# A helical minibinder on the loops of a Rieske domain protein

The surface covered by the binder was made almost entirely of loops. It offered a pair of neighbouring phenylalanines, a proline and a serine just before them, and a glycine-rich stretch nearby. The target was a Rieske domain-containing protein from Catalimonadaceae, possibly a single domain of it, and the binder was a helical miniprotein of 76 residues. All structures and outcomes here were predicted by computation, and none was measured.

Target sequence: MKHIRLIMFASFSLKSKGLLSTLFLVSASFLLESCESDALYDPIPYVLVDETINLNNQEYLPLQRDGGYVEIIGGWKGILIYRENANTYRAFEKASPHRTDEVCAEIFVDPSGFFIKEGCDNSVYDFQGNPAGGVSQIPLRQYATQLDGRFLHIFNLN

Starting binder sequence: QNENDIRQLRFLSRIFKRLMRRPEDADPEQLKDLLEYVEEMYENFSKNPDGKGGRRAIELLEEMMEFLYEMIKEKQ

Structure prediction before any mutation:
């Protein structure tokens, strides 16, 4: 009698409430994390980038000083080009890295000129493309740059 | 409160260190826009001043606002 009750109690607890609830919660957590991870990693479609700009052209005058920036046509929603110094230019995809389907889902330099903002929320990024505040935890998509005299080449990384 | 706000405060502190080294690189309109951002952070921390580090964050943000106000005044 004592042995049968212990077996029935253990079986009841494992089968009907404890075990099923634990497995369901763990399974739900895995599904939620998987979906969120996929959305966070790469919402921006691949677009071929192969641009060349002449830094002496009037439209690129802001790139003649450190901290200067311009936007060009290219990539998915445009390309932000930033001069860190005379030898270092950075190119960022303007599509938001964590939400790409909304009109506001673009990054741009804050009017202060000190950081990059997201249009849809309070996310901010530094000029190395790293998330620096707000809800985003995803870096900006970057394009490779190569300086050849006064010509700046912008192209896909790889 | 928290981790995102503290991250933004650290980021802002790095911006101010650069600004202090090269104050000539910013014009008055850029400084006014930065002041608006600092004021928003100040309001956020003021909603919960008793949080860990909250009073120090408020003091730092007040110093940043004062610094920006004086810079804007000097550049006019």

At the start, binder Asn4, Arg7 and Gln8 lay along target Gly133 and Gly134. Further along helix 1, Phe11 rested on target Phe115, Val124, Asp126 and Ala132. Binder Ile15, Leu19 and Leu34 gathered around target Phe114. From helix 2, Gln30 hydrogen-bonded to the backbone of target Ser112, Asp33 lay against target Pro111 and Ser112, and Tyr37 met target Phe115.

Each trial made one or two substitutions in the parent sequence, meaning the best design up to that point, and was compared with it.

## The phenylalanine pair and its surroundings

Trial 1 made L34I in helix 2, and the modelled interaction got weaker. Leu34 had packed against target Phe114, whereas the variant could not be placed on the target with confidence. Isoleucine is as large and as hydrophobic as leucine, but it branches closer to the backbone, which may have spoiled the fit against the ring. Leucine stayed.

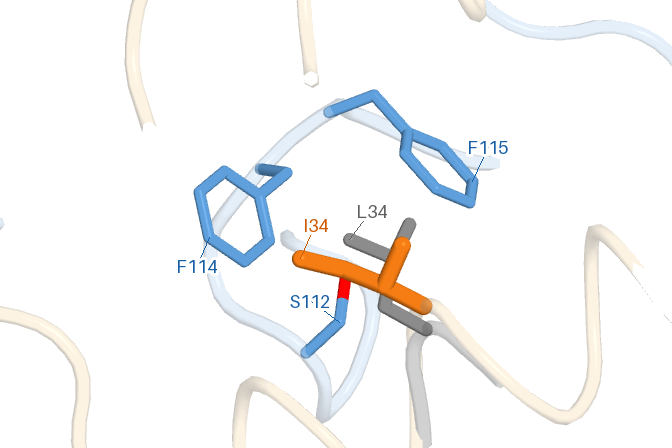
L34I laid onto the parent's pose beside target Ser112, Phe114 and Phe115, with the old side chain in gray, the new one in orange and target residues in blue. Only one of the repeated predictions is pictured each time, with dashes for its possible hydrogen bonds; only those that persist from model to model count as bonds in the text.

Trial 2 combined F11Y and I15Y in helix 1, giving a poorer predicted binder. Phe11 had occupied the patch around target Phe115 and Val124, Ile15 had touched target Phe114, and with the tyrosines no reliable pose emerged. A hydroxyl is costly to bury without a partner, and tyrosine is much bulkier than isoleucine. Either substitution could have been responsible, and neither was kept.

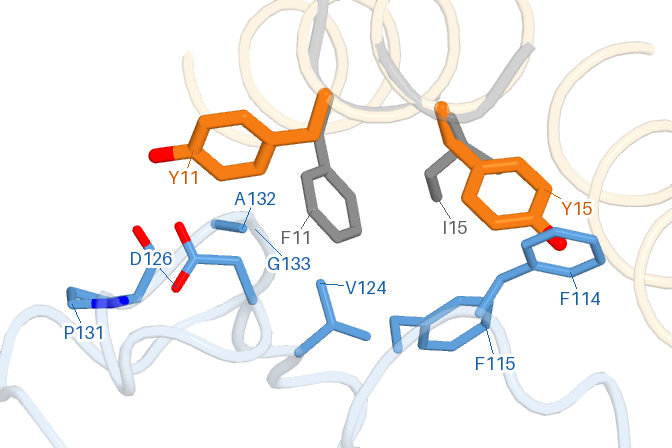
F11Y and I15Y on the parent's pose, with target Phe114, Phe115, Val124, Asp126 and Ala132.

In trial 3, Q8K lowered predicted affinity. Gln8, early in helix 1, had lain against target Gly133, and the lysine variant had no dependable placement. A glycine lets a neighbour approach the backbone closely, and that setting may have suited a neutral amide better than a longer, charged side chain. The parent sequence was unchanged.

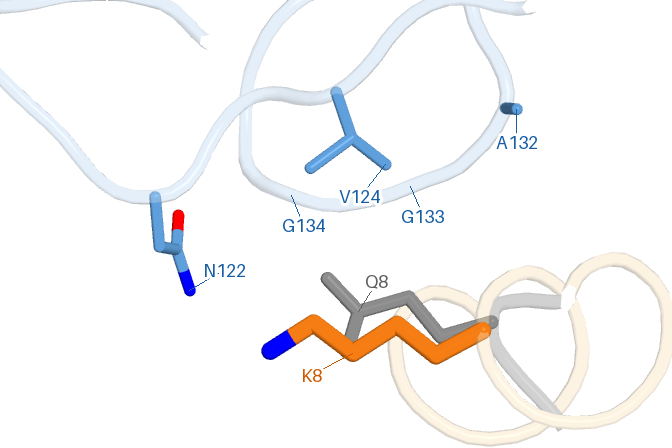
Q8K on the parent's pose near target Asn122, Val124 and Gly133.

Trial 4 introduced Y37F in helix 2, which was predicted to strengthen binding. Tyr37 had packed on target Phe115, and Phe37 held that contact while also reaching target Val124. The binder shifted, bringing its Gln8 against Val124 and letting its Asn4 hydrogen-bond to the backbone of target Gly134. Removing the hydroxyl probably allowed the ring to settle more comfortably among nonpolar neighbours. Y37F was carried forward.

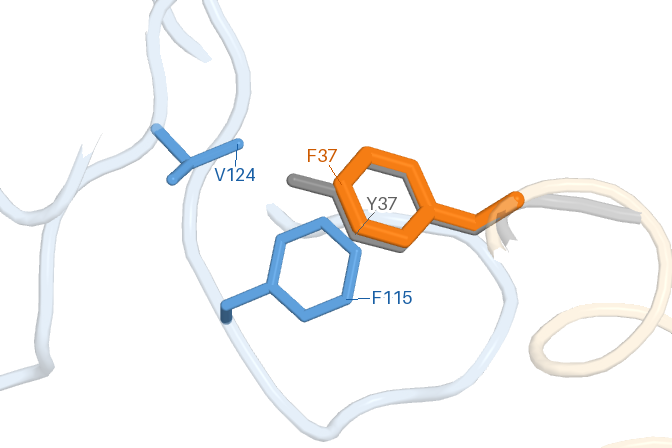
Y37F beside target Phe115 and Val124, with the old binder laid onto the new pose.

## The rim around target Phe114

With R18M in trial 5, predicted affinity was about the same. Arg18 of helix 1 had only grazed target Phe114, and methionine found no lasting contact. The pose moved, and binder Gln8 lost its contact with target Val124. A hydrophobic side chain evidently had little to gain at this edge, so arginine remained.

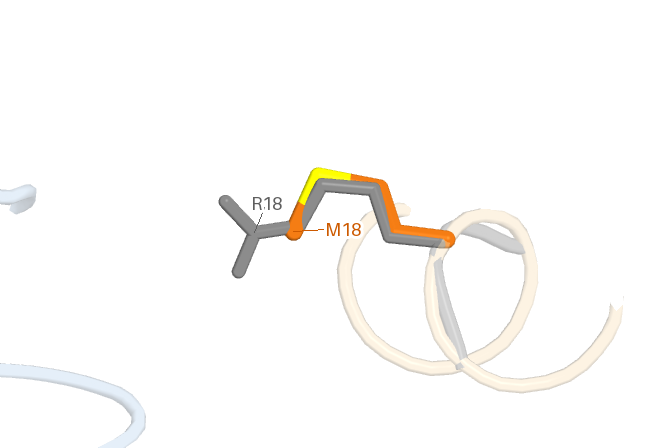
R18M with the old binder laid onto the new pose, where no target residue was near enough to draw.

Trial 6 changed the next residue, L19M, and the modelled interaction became far weaker. In this parent Leu19 only brushed target Phe114, yet the methionine variant had no trustworthy pose. So light a contact does not explain so large a loss. Branched leucine may have supported the packing between the binder's helices better than flexible methionine, and it was retained.

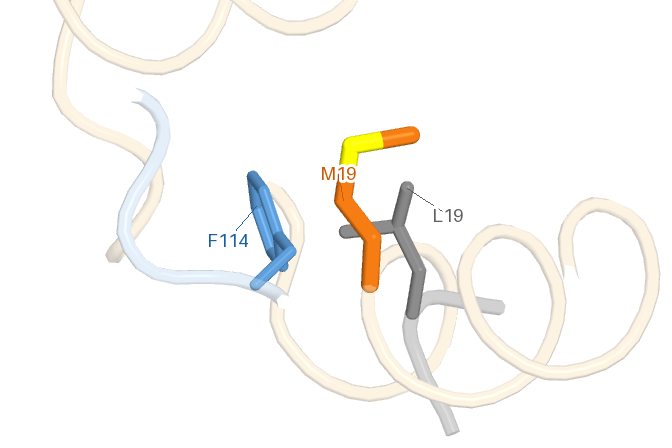
L19M beside target Phe114.

Trial 7 paired A26L with F37I and ranked far worse. Ala26, in the loop before helix 2, had been in marginal contact with target Phe114, while Phe37 had covered target Phe115 and Val124. The variant's position on the target was uncertain. Isoleucine may have lacked the ring's reach, or leucine may have crowded the loop. The two effects could not be separated, and both substitutions were dropped.

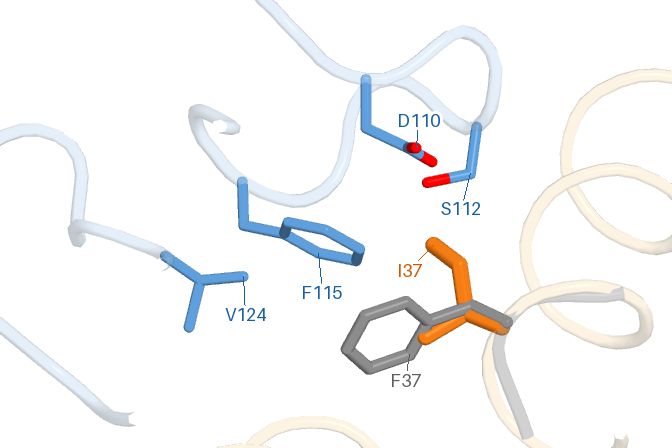
F37I on the parent's pose, with target Asp110, Ser112, Phe115 and Val124.

## Helix 3 and the margins of the interface

In trial 8, L60A and M64Y together were predicted to weaken binding. Neither helix 3 position had a persistent target contact before or after, although the pose shifted. Any effect was presumably indirect, since shrinking one hydrophobic residue and enlarging another can alter how a helix supports its neighbours. The pair was discarded.

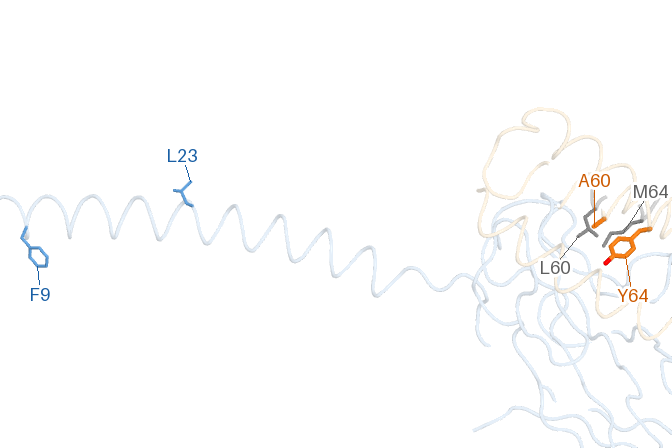
L60A and M64Y, with target Phe9 and Leu23.

R14K, in trial 9, left the modelled interaction essentially unchanged. The pose moved, but neither arginine nor lysine held a steady contact with the target from this helix 1 position. Keeping the positive charge at an unengaged site would be expected to matter little. Arg14 stayed.

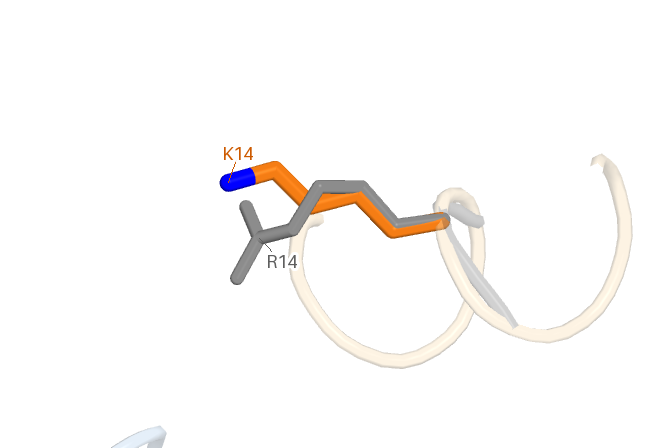
R14K with the old binder laid onto the new pose and no target residue close enough to show.

Trial 10 made E66I in helix 3 and ranked level with the parent sequence. Glu66 had made glancing contact with target Leu6, far along the chain from the main site. Isoleucine formed no stable contact in the shifted pose, so the added hydrophobic surface apparently went unused. It was not adopted.

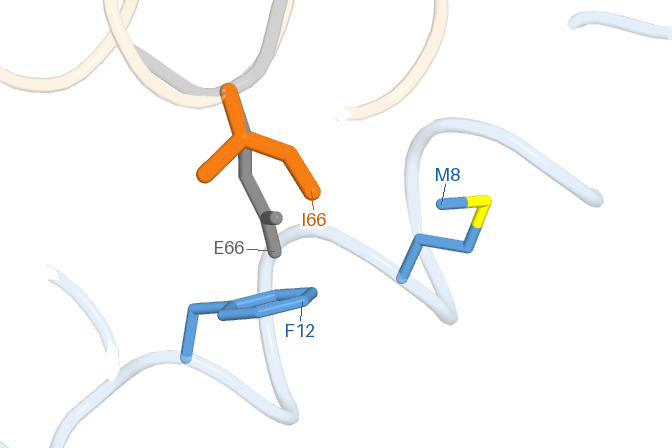
E66I with the old binder laid onto the new pose, near target Met8 and Phe12.

## Helix 1 and the glycine-rich loop

Trial 11 brought together N4I and F16W, and predicted affinity was far lower. Asn4, in the binder's N-terminal loop, had packed on target Gly134, hydrogen-bonded to its backbone and also bonded to target Gln137. Phe16 in helix 1 had no regular target contact. The variant yielded no convincing pose. An isoleucine side chain cannot form hydrogen bonds, which offers one explanation, but tryptophan might equally have disturbed the binder's own packing. Both original residues stayed.

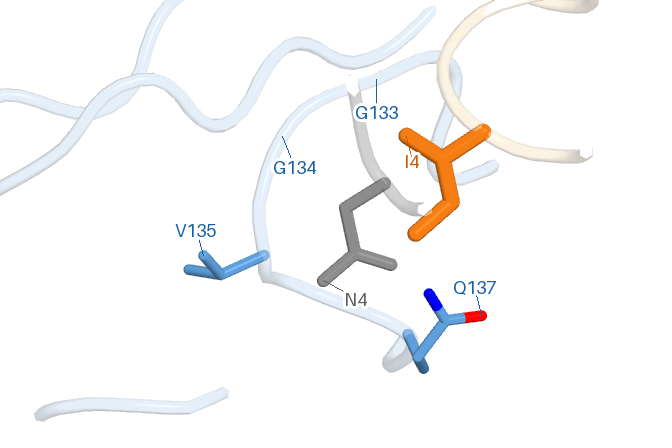
N4I beside target Gly133, Gly134, Val135 and Gln137.

Trial 12 combined F11L and M20K in helix 1, producing a far better predicted binder. Leu11 kept the contacts Phe11 had made with target Phe115, Asp126 and Ala132, but no longer reached Val124. Position 20 had no steady target contact as either methionine or lysine.

The binder also changed its seating. Its Gln8 and Phe37 left target Val124, and Gln8 gave up a hydrogen bond to the backbone of target Asn122. In exchange, Gln8 formed a backbone-to-backbone hydrogen bond with target Ala132, while binder Arg7 packed on Ala132 and bonded to the backbone of target Gly134. The smaller leucine may have let helix 1 settle against the glycine-rich loop, although lysine could have contributed through the binder's fold or charge. Neither was tested alone, and both entered the parent sequence.

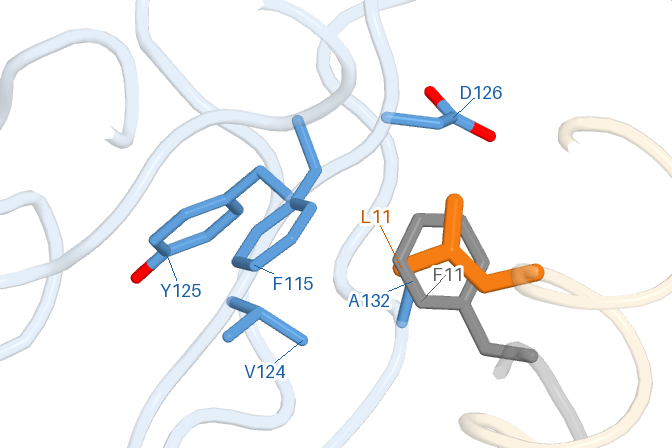
F11L among target Phe115, Val124, Tyr125, Asp126 and Ala132.

In trial 13, Q8M was predicted to weaken binding greatly. Methionine preserved the backbone bond to target Ala132 and the packing on Gly133, and it added a contact with Val124. However, the neighbouring binder Arg7 lost its packing on Gly133 and its bond to the Gly134 backbone. The new hydrophobic contact seems to have come at the expense of the fit along the loop. As with lysine earlier, a replacement fared worse than glutamine, which remained.

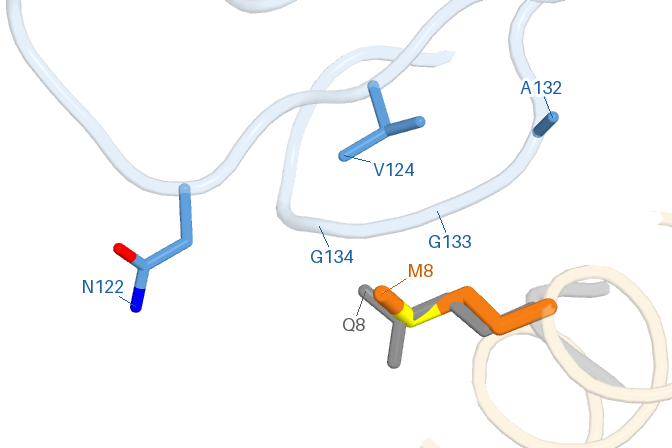
Q8M beside target Asn122, Val124, Ala132, Gly133 and Gly134.

## From the proline–serine turn back to helix 1

Trial 14 paired R7L with D33F, and predicted affinity hardly changed. Arg7 had packed on target Ala132 and Gly133 and hydrogen-bonded to the backbones of Gly134 and Ser136, whereas leucine kept only the Ala132 contact. In helix 2, Phe33 lay against target Pro111 and Ser112 just as aspartate had. A loss at one position might have cancelled a gain at the other, or both might have mattered little. Neither was carried forward.

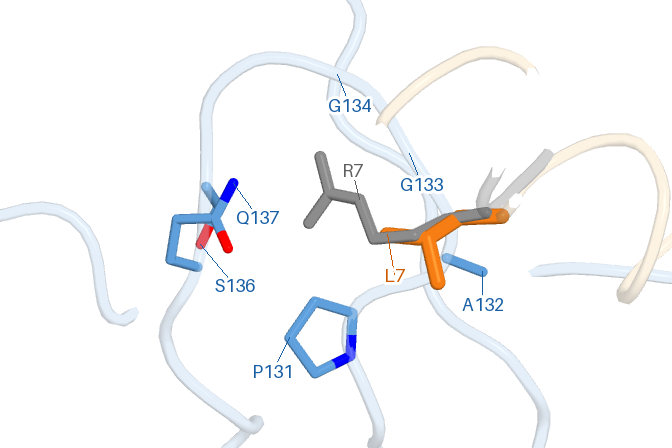
R7L beside target Ala132, Gly133, Gly134 and Ser136.

Trial 15 made D33A alone, and the modelled interaction grew stronger. Alanine touched the same target residues as aspartate, Pro111 and Ser112, so no new partner accounted for the gain. Removing a carboxylate from beside a proline and near target Asp110 may have relieved a burial penalty or charge repulsion. Alanine also favours helices. The charge argument would fit the preceding trial if phenylalanine had offset the loss of Arg7. D33A joined the parent sequence.

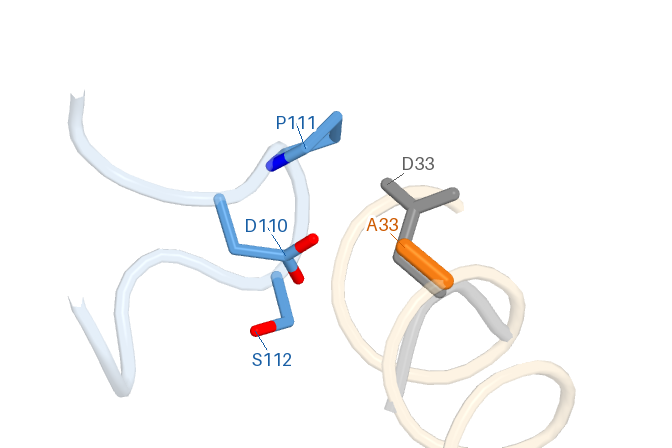
D33A beside target Asp110, Pro111 and Ser112.

I15V, in trial 16, ranked worse. Valine still packed on target Phe114 from helix 1, but being one carbon shorter it probably covered the ring less completely. Together with the earlier tyrosine pair, this was consistent with a space suited to a medium-sized aliphatic residue. Isoleucine was kept.

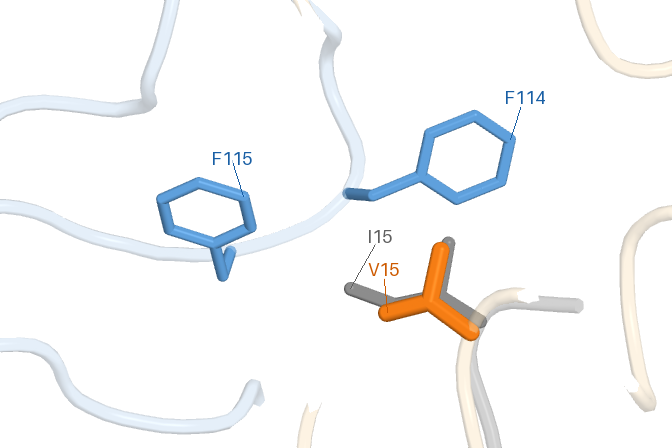
I15V beside target Phe114 and Phe115.

Trial 17 combined Q8M and I15V, and the result was a much poorer predicted binder. Val15 stayed on target Phe114, and Met8 again added Val124 to its contacts. Binder Arg7 once more lost its hold on target Gly133 and Gly134, and binder Asp5 lost a hydrogen bond to the Gly134 backbone. Binder Asn4 gained bonds to that backbone and to target Gln137, evidently without making up the difference. Each substitution had been unfavourable alone, and the pair was rejected too.

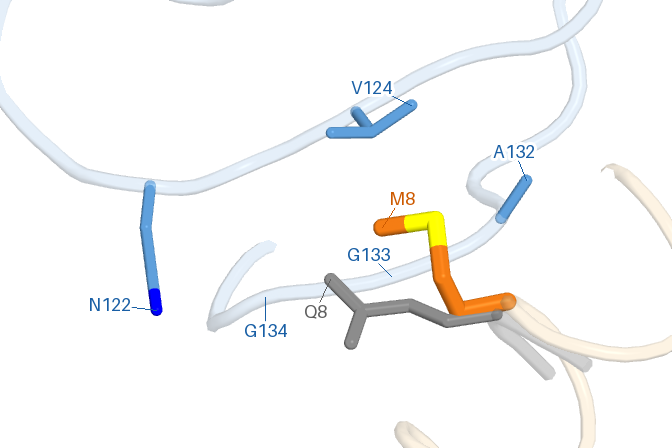
Q8M in the double variant, near target Val124, Ala132, Gly133 and Gly134.

## What the target wanted from a binder

The best design came from trial 15 and carried F11L, M20K, D33A and Y37F. It ranked far better than the start, and its interface was predicted with confidence.

Final binder sequence: QNENDIRQLRLLSRIFKRLKRRPEDADPEQLKALLEFVEEMYENFSKNPDGKGGRRAIELLEEMMEFLYEMIKEKQ

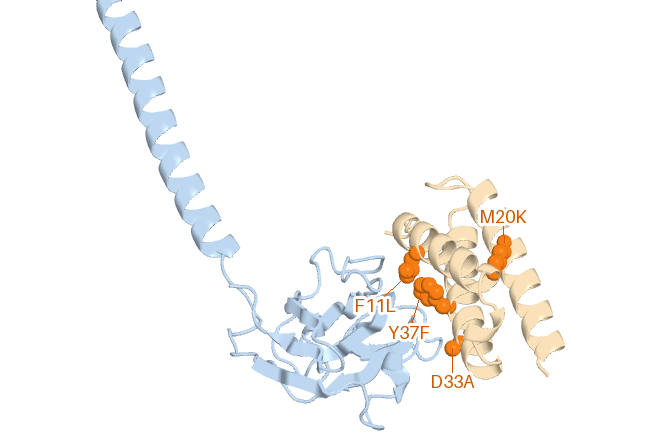
The final complex, with the target in pale blue, the binder in pale orange and the side chains that differ from the start as orange spheres.

The predictions favoured a closely fitted nonpolar cover for the target's phenylalanines. Binder Ile15 and Leu34 packed on Phe114, with Arg18 and Ala26 around them, while Leu11 and Phe37 met Phe115. Position 37 did better with phenylalanine than tyrosine, and the support for Leu11 came only in combination with Lys20. Even conservative changes at positions 15, 19 and 34 lowered predicted affinity.

Along the glycine-rich loop, the favoured design used polar residues that engaged the target's backbone. Binder Asp5 bonded to Gly134, Arg7 to Gly134 and Ser136, and Gln8 to Ala132 through its own main chain. Binder Arg14 also formed a salt bridge with target Asp126, although lysine had served equally in an earlier pose without that contact. At the proline–serine turn, binder Gln30 bonded to the Ser112 backbone, and small, uncharged alanine was preferred to aspartate at position 33.

The models argued against lysine or methionine at position 8, and they gave no reward for hydrophobic residues at the peripheral positions 18 and 66. Reaching target Val124 was no guarantee of higher predicted affinity, particularly when helix 1 lost part of its hold on the glycine-rich loop.